Shaping a minibinder for an Abyssibacter diphosphokinase

The starting design is an 88-residue helical minibinder that rests its second and third helices against 2-amino-4-hydroxy-6-hydroxymethyldihydropteridine diphosphokinase from Abyssibacter. All structures and binding effects here are model predictions, not experimental findings.

Target sequence: MPDVFVGAGSNDRAEQHLAQGVALLEDALGPLRCSPVYRNPAVGFDGDDFLNFVIGLQTDVPMAECMRRLRAVEDACGRDRSGPKFSPRTLDFDLLIYGDFVSTDPAIDVPREEILQYPFVLKPLADLAPEARHPVVGRSYAELWAEMAADVPPGALTRVSWSPR

Starting binder sequence: EKEELKRELIEEMVKIVQENDDPATIYRQLAQALRRFARETGDEGSLPEYFRRLFKFMKLYKQYKKENGKPPTDEEIREMLEKAFDEI

Co-folded model of the target and the binder:
Amino acid sequence: MPDVFVGAGSNDRAEQHLAQGVALLEDALGPLRCSPVYRNPAVGFDGDDFLNFVIGLQTDVPMAECMRRLRAVEDACGRDRSGPKFSPRTLDFDLLIYGDFVSTDPAIDVPREEILQYPFVLKPLADLAPEARHPVVGRSYAELWAEMAADVPPGALTRVSWSPR
Amino acid sequence: EKEELKRELIEEMVKIVQENDDPATIYRQLAQALRRFARETGDEGSLPEYFRRLFKFMKLYKQYKKENGKPPTDEEIREMLEKAFDEI
Repeated sequence: MPDVFVGAGSNDRAEQHLAQGVALLEDALGPLRCSPVYRNPAVGFDGDDFLNFVIGLQTDVPMAECMRRLRAVEDACGRDRSGPKFSPRTLDFDLLIYGDFVSTDPAIDVPREEILQYPFVLKPLADLAPEARHPVVGRSYAELWAEMAADVPPGALTRVSWSPR
Repeated sequence: EKEELKRELIEEMVKIVQENDDPATIYRQLAQALRRFARETGDEGSLPEYFRRLFKFMKLYKQYKKENGKPPTDEEIREMLEKAFDEI
């Protein structure tokens, strides 16, 4: 069964939407593990801080179906697709990793490049799966975080005591 | 100017890939080279696009080694890097 990691984030009533999202995702894909939760400020605009964490699971559900179920949970948690084009961002679930899969299709961003770029993705992933190896660069997430952490300013990423469950 | 700096970047990147066999080392050194290029050209706002291209190159490089059982030749590495960073 492939190990699967999902990035979870929200900046709109984040605790409520993330807790609801995790419950629905557990119904949709089975038992989940959740990393510690982190806060990071909104960048480049006025807005509430983001809460971010990573969800881990093992599944034989094919990757494309995992993506469909992630979208369905996002829709159930406050996306009104029948209304005006603009809607608040209530819940983001992004498929980060699907086993050792590396996409050759430019429309499929798996593994997500953001893992190697952003502390709010890499840190919670490293907390959850420190010994797992990135399928492209071959290093453990703990090792990758150790390198990135040197460049993260104080206050850019703050662990919070809240958890989705 | 910028075009001379781009040619120097490509040559540096080719050398980095040729001299290293560890994908994490390659990624880190290419990322460093891209950061310096962006700073020298005043184009640090383009770093997200540069890193997207870098990650695409890393995926192609990994796929090439998997399919062929060996790294690309020096000429193939140059062609891959020139294509990945075309029009920057």

On the binder's second helix, Ala24 makes a backbone hydrogen bond with target Val137, Tyr27 lies against Leu116 and Val137, and Arg28 forms a salt bridge with Glu147. On the third, Phe55 nestles among target Pro111, Glu113, Leu116, His134 and Val136, while Lys62 hydrogen-bonds to the backbone of Pro135. Each trial alters the parent, meaning the best design so far.

What happens with tyrosine in place of Ala31, valine in place of Arg52 and phenylalanine in place of Met58? The variant ranks far worse, with no reliable predicted pose. In the parent, Ala31 has no steady target contact, Arg52 leans on target Glu113, and Met58 grazes Val136. The two added rings may crowd their surroundings, but the three effects cannot be separated.

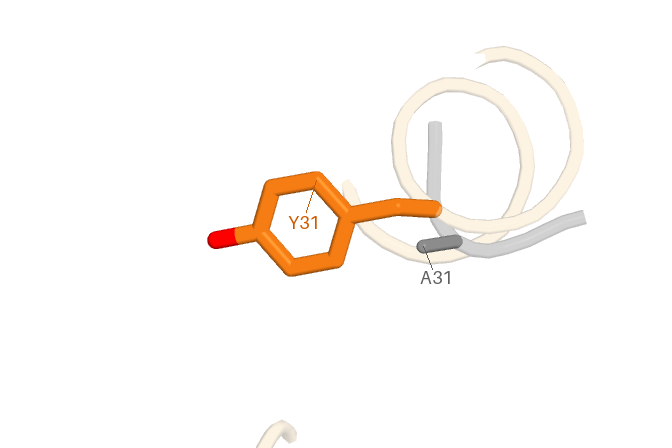
Tyrosine in place of Ala31, laid onto the parent's pose, with old side chains gray, new ones orange and target residues blue in all close-ups, though none is near enough to draw here. The close-ups each come from a single predicted structure, whose polar contacts are dashed; some don't hold up in repeat predictions, and the text doesn't count them.

How does tyrosine in place of Phe55 fare alone? It ranks far worse, and the binder finds no convincing position. The ring gains only a hydroxyl, but sits beside the target's nonpolar Leu116 and Val136. Burying a polar group is costly without a hydrogen-bond partner, which this parent may not provide.

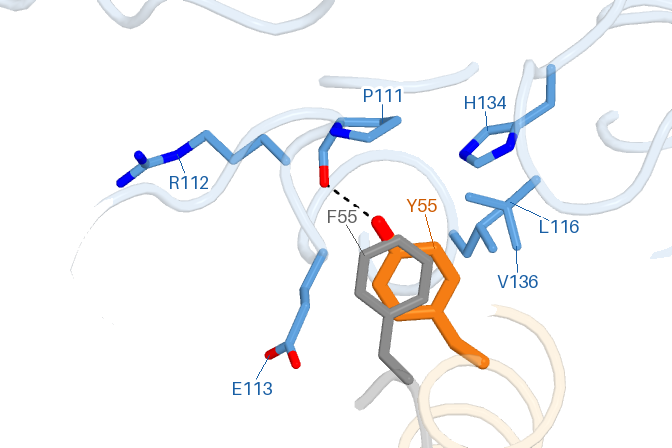
Tyrosine in place of Phe55, with target Pro111, Glu113, Leu116, His134 and Val136.

Suppose tyrosine in place of Phe55 comes with arginine in place of Lys56 and phenylalanine in place of Met58? Again the result ranks far worse, with uncertain docking. Lys56 had no steady contact and Met58 only a marginal one, and changing them does not make up for the tyrosine.

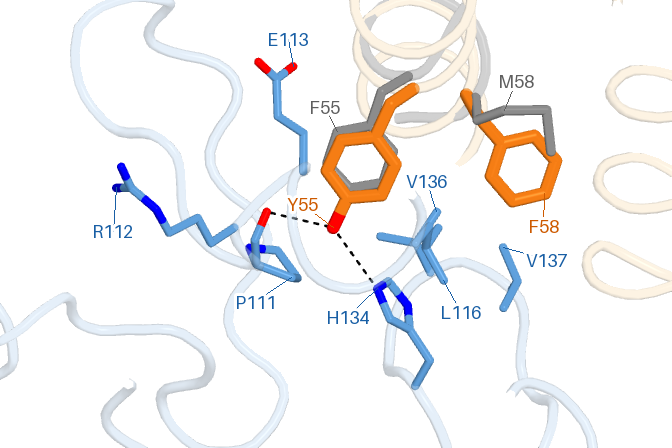
Tyrosine in place of Phe55 and phenylalanine in place of Met58, near target Glu113, Leu116, Val136 and Val137.

What about isoleucine in place of Phe51 and leucine in place of Arg52? This pair ranks far worse and yields no dependable pose. The old third-helix residues lay against target Gln117 and Glu113, respectively. Losing a broad ring or a positive charge near the glutamate could matter, but neither loss is tested alone.

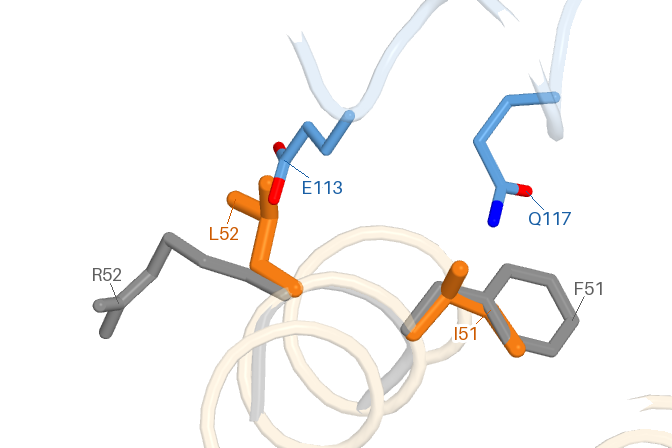
Isoleucine in place of Phe51 and leucine in place of Arg52, laid onto the parent's pose beside target Glu113 and Gln117.

What follows from tryptophan in place of Tyr27, aspartate in place of Arg28 and valine in place of Arg52? The variant ranks better and becomes the parent. Trp27 keeps the contacts with target Leu116 and Val137, reaches Arg139 and Leu144, and trades a hydrogen bond to Gln117 for one to Glu147. Arg28 sat near the like-charged Arg139; Asp28 forms a salt bridge with it, though it now has a like-charged neighbor in Glu147. Val52 touches both Glu113 and Gln117.

Elsewhere, binder Arg35 gains a salt bridge with Asp151 and a hydrogen bond to the Glu147 backbone, and Lys59 reaches Val136. Binder Asp22, Pro23 and Phe51 lose their contacts with Arg139, Val137 and Gln117, respectively. Broader packing and rearranged charge pairs plausibly explain the gain, which belongs to the three substitutions together.

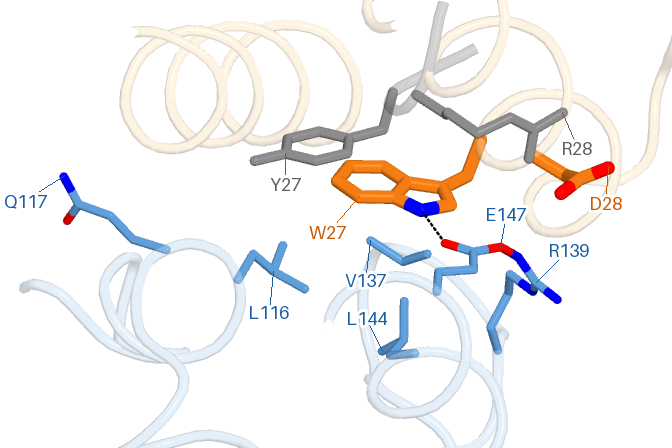
Tryptophan in place of Tyr27 and aspartate in place of Arg28, with target Leu116, Val137, Arg139, Leu144 and Glu147.

How does this parent respond to tyrosine in place of both Ala31 and Phe55? The combination ranks far worse, leaving the binder's placement unresolved. One substitution adds bulk where alanine made no steady contact, and the other adds polarity beside target Leu116 and Val136. This trial alone cannot say which matters.

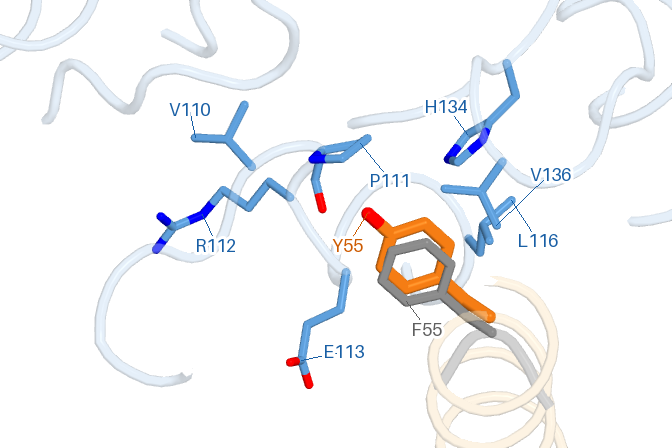
Tyrosine in place of Phe55, laid onto the parent's pose among target Pro111, Glu113, Leu116, His134 and Val136.

What do lysine in place of Arg35 and arginine in place of Lys56 do? They rank worse, although both preserve charge. The pose shifts, and Lys35 merely brushes target Val43 and Gly44, where Arg35 held Glu147 and Asp151. Arg56 has no steady contact, while Lys56 grazed Glu113. Binder Ala24 loses its bond to Val137, and Trp27 leaves Arg139 and Leu144. Arginine's longer reach and forked tip may be what anchors position 35, though that substitution is not isolated.

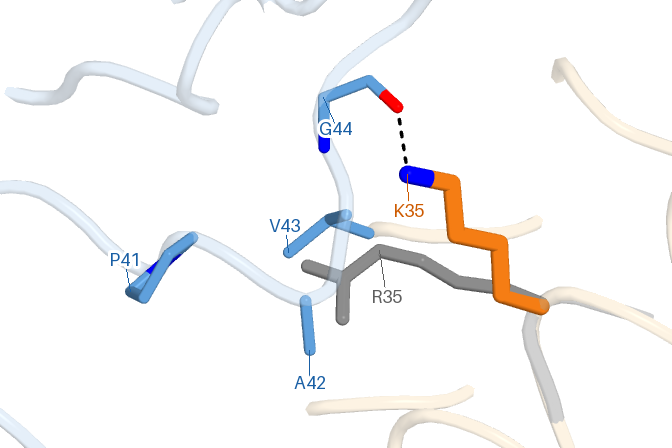
Lysine in place of Arg35, with the old binder laid onto the new pose near target Pro41, Ala42, Val43 and Gly44.

What does tyrosine in place of Phe55 do by itself on the current parent? It ranks better and is carried forward. The ring still contacts target Glu113, Leu116, His134 and Val136, and the side chain adds a hydrogen bond to the Pro111 backbone. The same substitution ranked far worse on the starting design, so the changes at 27, 28 and 52 may have positioned the hydroxyl to find a partner. The result also points to Tyr31 as the problem in the double-tyrosine variant.

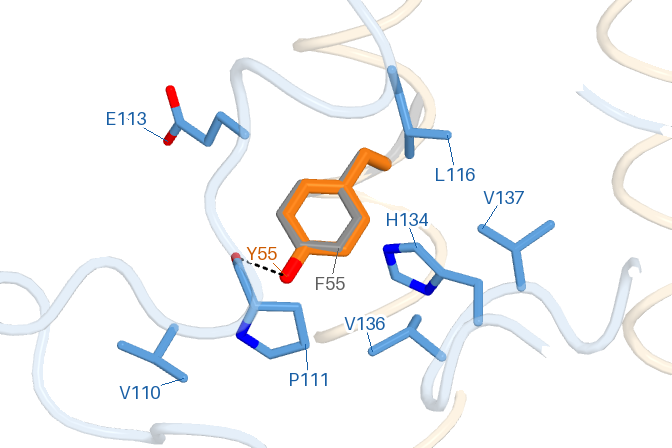
Tyrosine in place of Phe55, with target Pro111, Glu113, Leu116, His134 and Val136.

What comes of serine in place of Ala24 and leucine in place of Pro48? The design ranks far worse, with no trustworthy docking. Ala24 lay against target Arg139 while bonding to Val137 through its backbone, and Pro48 touched Gln117. Serine could in principle keep that bond, but its hydroxyl may fit poorly, or losing proline's rigid ring may alter the third helix.

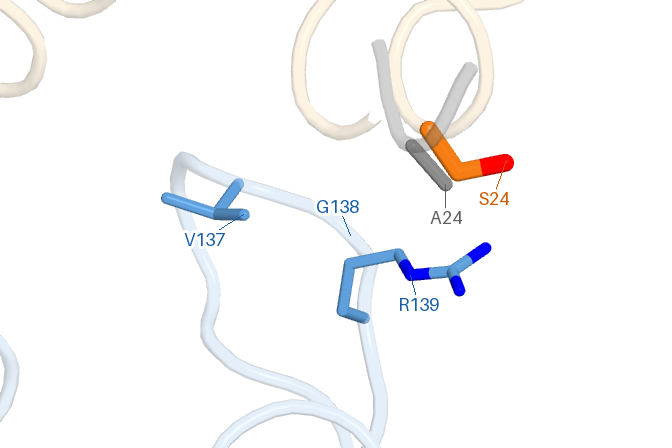
Serine in place of Ala24, laid onto the parent's pose beside target Val137, Gly138 and Arg139.

And leucine in place of Tyr55, with arginine in place of Lys56? This pair ranks better, and both substitutions enter the parent. Leu55 gives up the bond to target Pro111 and the contact with His134, but stays against Glu113, Leu116 and Val136. Arg56 keeps the salt bridge with Glu113 that Lys56 makes in the outgoing parent. The contacts do not explain the gain, but they show that position 55 can do without a ring.

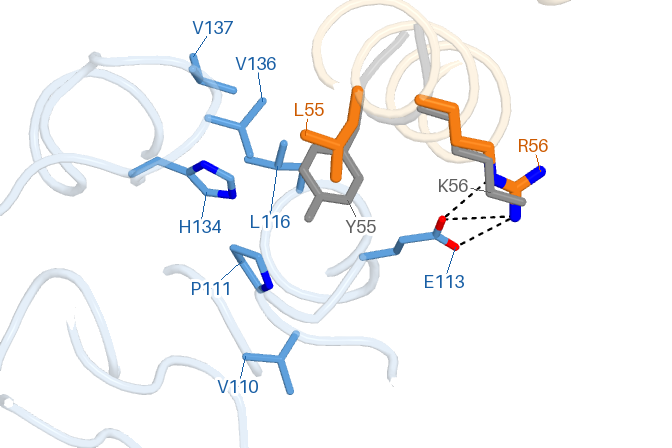
Leucine in place of Tyr55 and arginine in place of Lys56, near target Pro111, Glu113, Leu116 and Val136.

Where do valine in place of Met13, tyrosine in place of Ala31 and tyrosine in place of Leu55 lead? The variant ranks worse. Position 13, on the first helix, has no steady target contact before or after. Tyr31 lies against target Glu147 and bonds to its backbone, Tyr55 recovers Pro111 and His134, and binder Trp27 picks up contacts with Arg139 and Glu147. These added contacts leave the decline unexplained; a cost within the binder's own fold is possible.

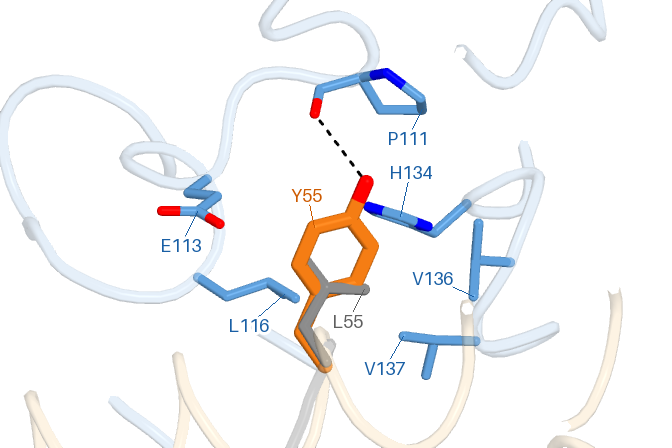
Tyrosine in place of Leu55, with target Pro111, Glu113, Leu116, His134 and Val136.

What is the effect of tyrosine in place of Ala31 with nothing else changed? It ranks far worse, and no clear pose emerges. Alanine makes no steady target contact, yet this substitution alone is enough to unsettle the prediction. A large ring near target Glu147 and Asp151 is probably hard to accommodate, even though the previous variant found room for it.

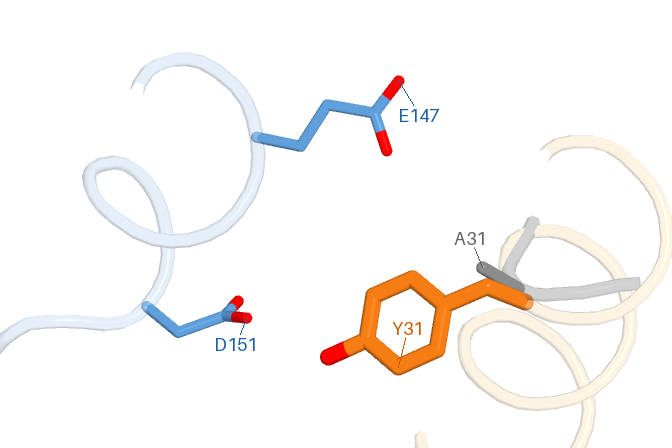
Tyrosine in place of Ala31, laid onto the parent's pose near target Glu147 and Asp151.

Does tyrosine in place of Phe37 matter? It ranks about the same, so the parent stays. Neither ring makes steady contact with the target from this second-helix position, which may be why the hydroxyl makes little difference.

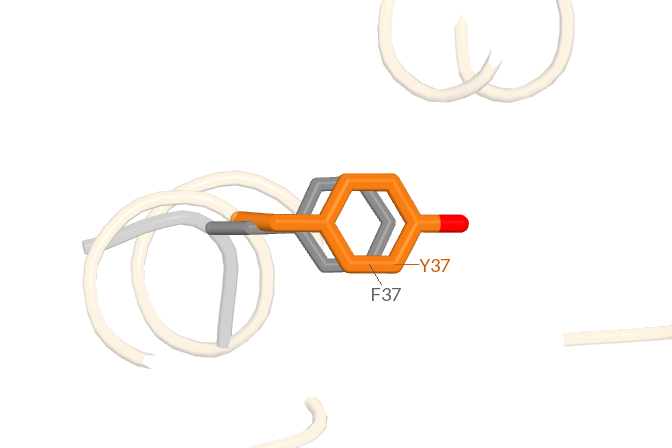
Tyrosine in place of Phe37, with no target residue close enough to draw.

How do tyrosine in place of Ala31, glutamate in place of Pro48 and tyrosine in place of Leu55 fare together? They rank far worse, without a credible binding position. Glutamate puts a charge where proline met target Gln117, and tyrosine enlarges the side chain against Leu116 and Val136. Since Tyr31 alone has a similar outcome, little can be inferred about the other two.

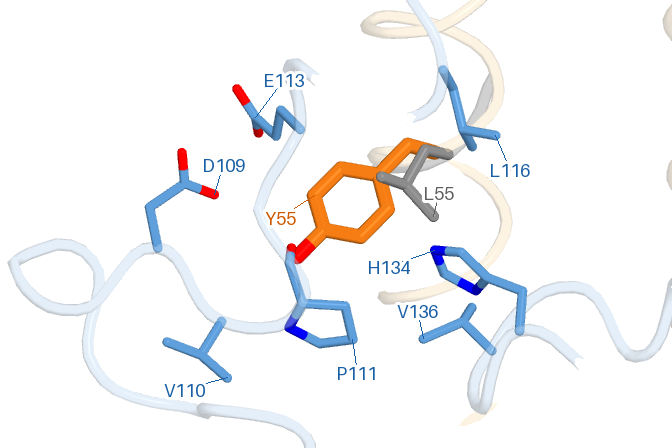
Tyrosine in place of Leu55, laid onto the parent's pose among target Pro111, Glu113, Leu116, His134 and Val136.

What about glutamate in place of Pro48 with phenylalanine in place of Met58? Far worse is again how the variant ranks, and its pose is uncertain. Pro48 rested on target Gln117, and Met58 only skimmed Val136. Added charge at one site or rigid bulk at the other could be responsible.

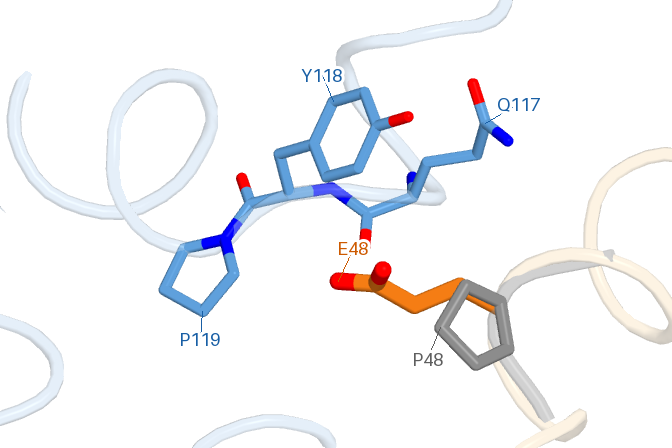
Glutamate in place of Pro48, laid onto the parent's pose beside target Gln117, Tyr118 and Pro119.

The best design overall carries Trp27, Asp28, Val52, Leu55 and Arg56. It ranks far better than the start, and its interface is predicted with confidence.

Final binder sequence: EKEELKRELIEEMVKIVQENDDPATIWDQLAQALRRFARETGDEGSLPEYFVRLLRFMKLYKQYKKENGKPPTDEEIREMLEKAFDEI

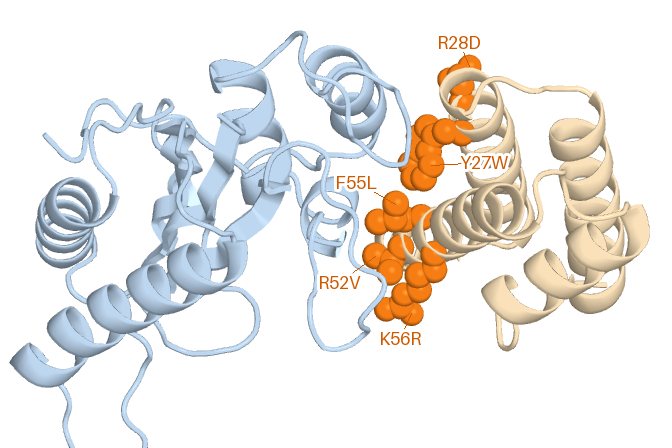
The final complex, with the target pale blue, the binder pale orange and side chains that differ from the start as orange spheres.

For this target, the predictions favor a nonpolar center: a large aromatic at binder position 27 against target Leu116, Val137 and Leu144, leucine at 55 against Leu116 and Val136, and compact valine at 52 beside Glu113 and Gln117. Around it they favor complementary charges, with Asp28 facing target Arg139, Arg35 facing Asp151, and Arg56 facing Glu113. Binder Ala24 and Lys62 hydrogen-bond to the backbone of the target loop at Val137 and Pro135, while Lys59 and Gln63 rest on Val102 and Thr104.

The predictions argue most directly against tyrosine at 31, and tyrosine at 55 helps or hurts depending on the rest of the binder. They also favor keeping Ala24, Arg35, Pro48, Phe51 and Met58, though replacements for these were tried only alongside other substitutions.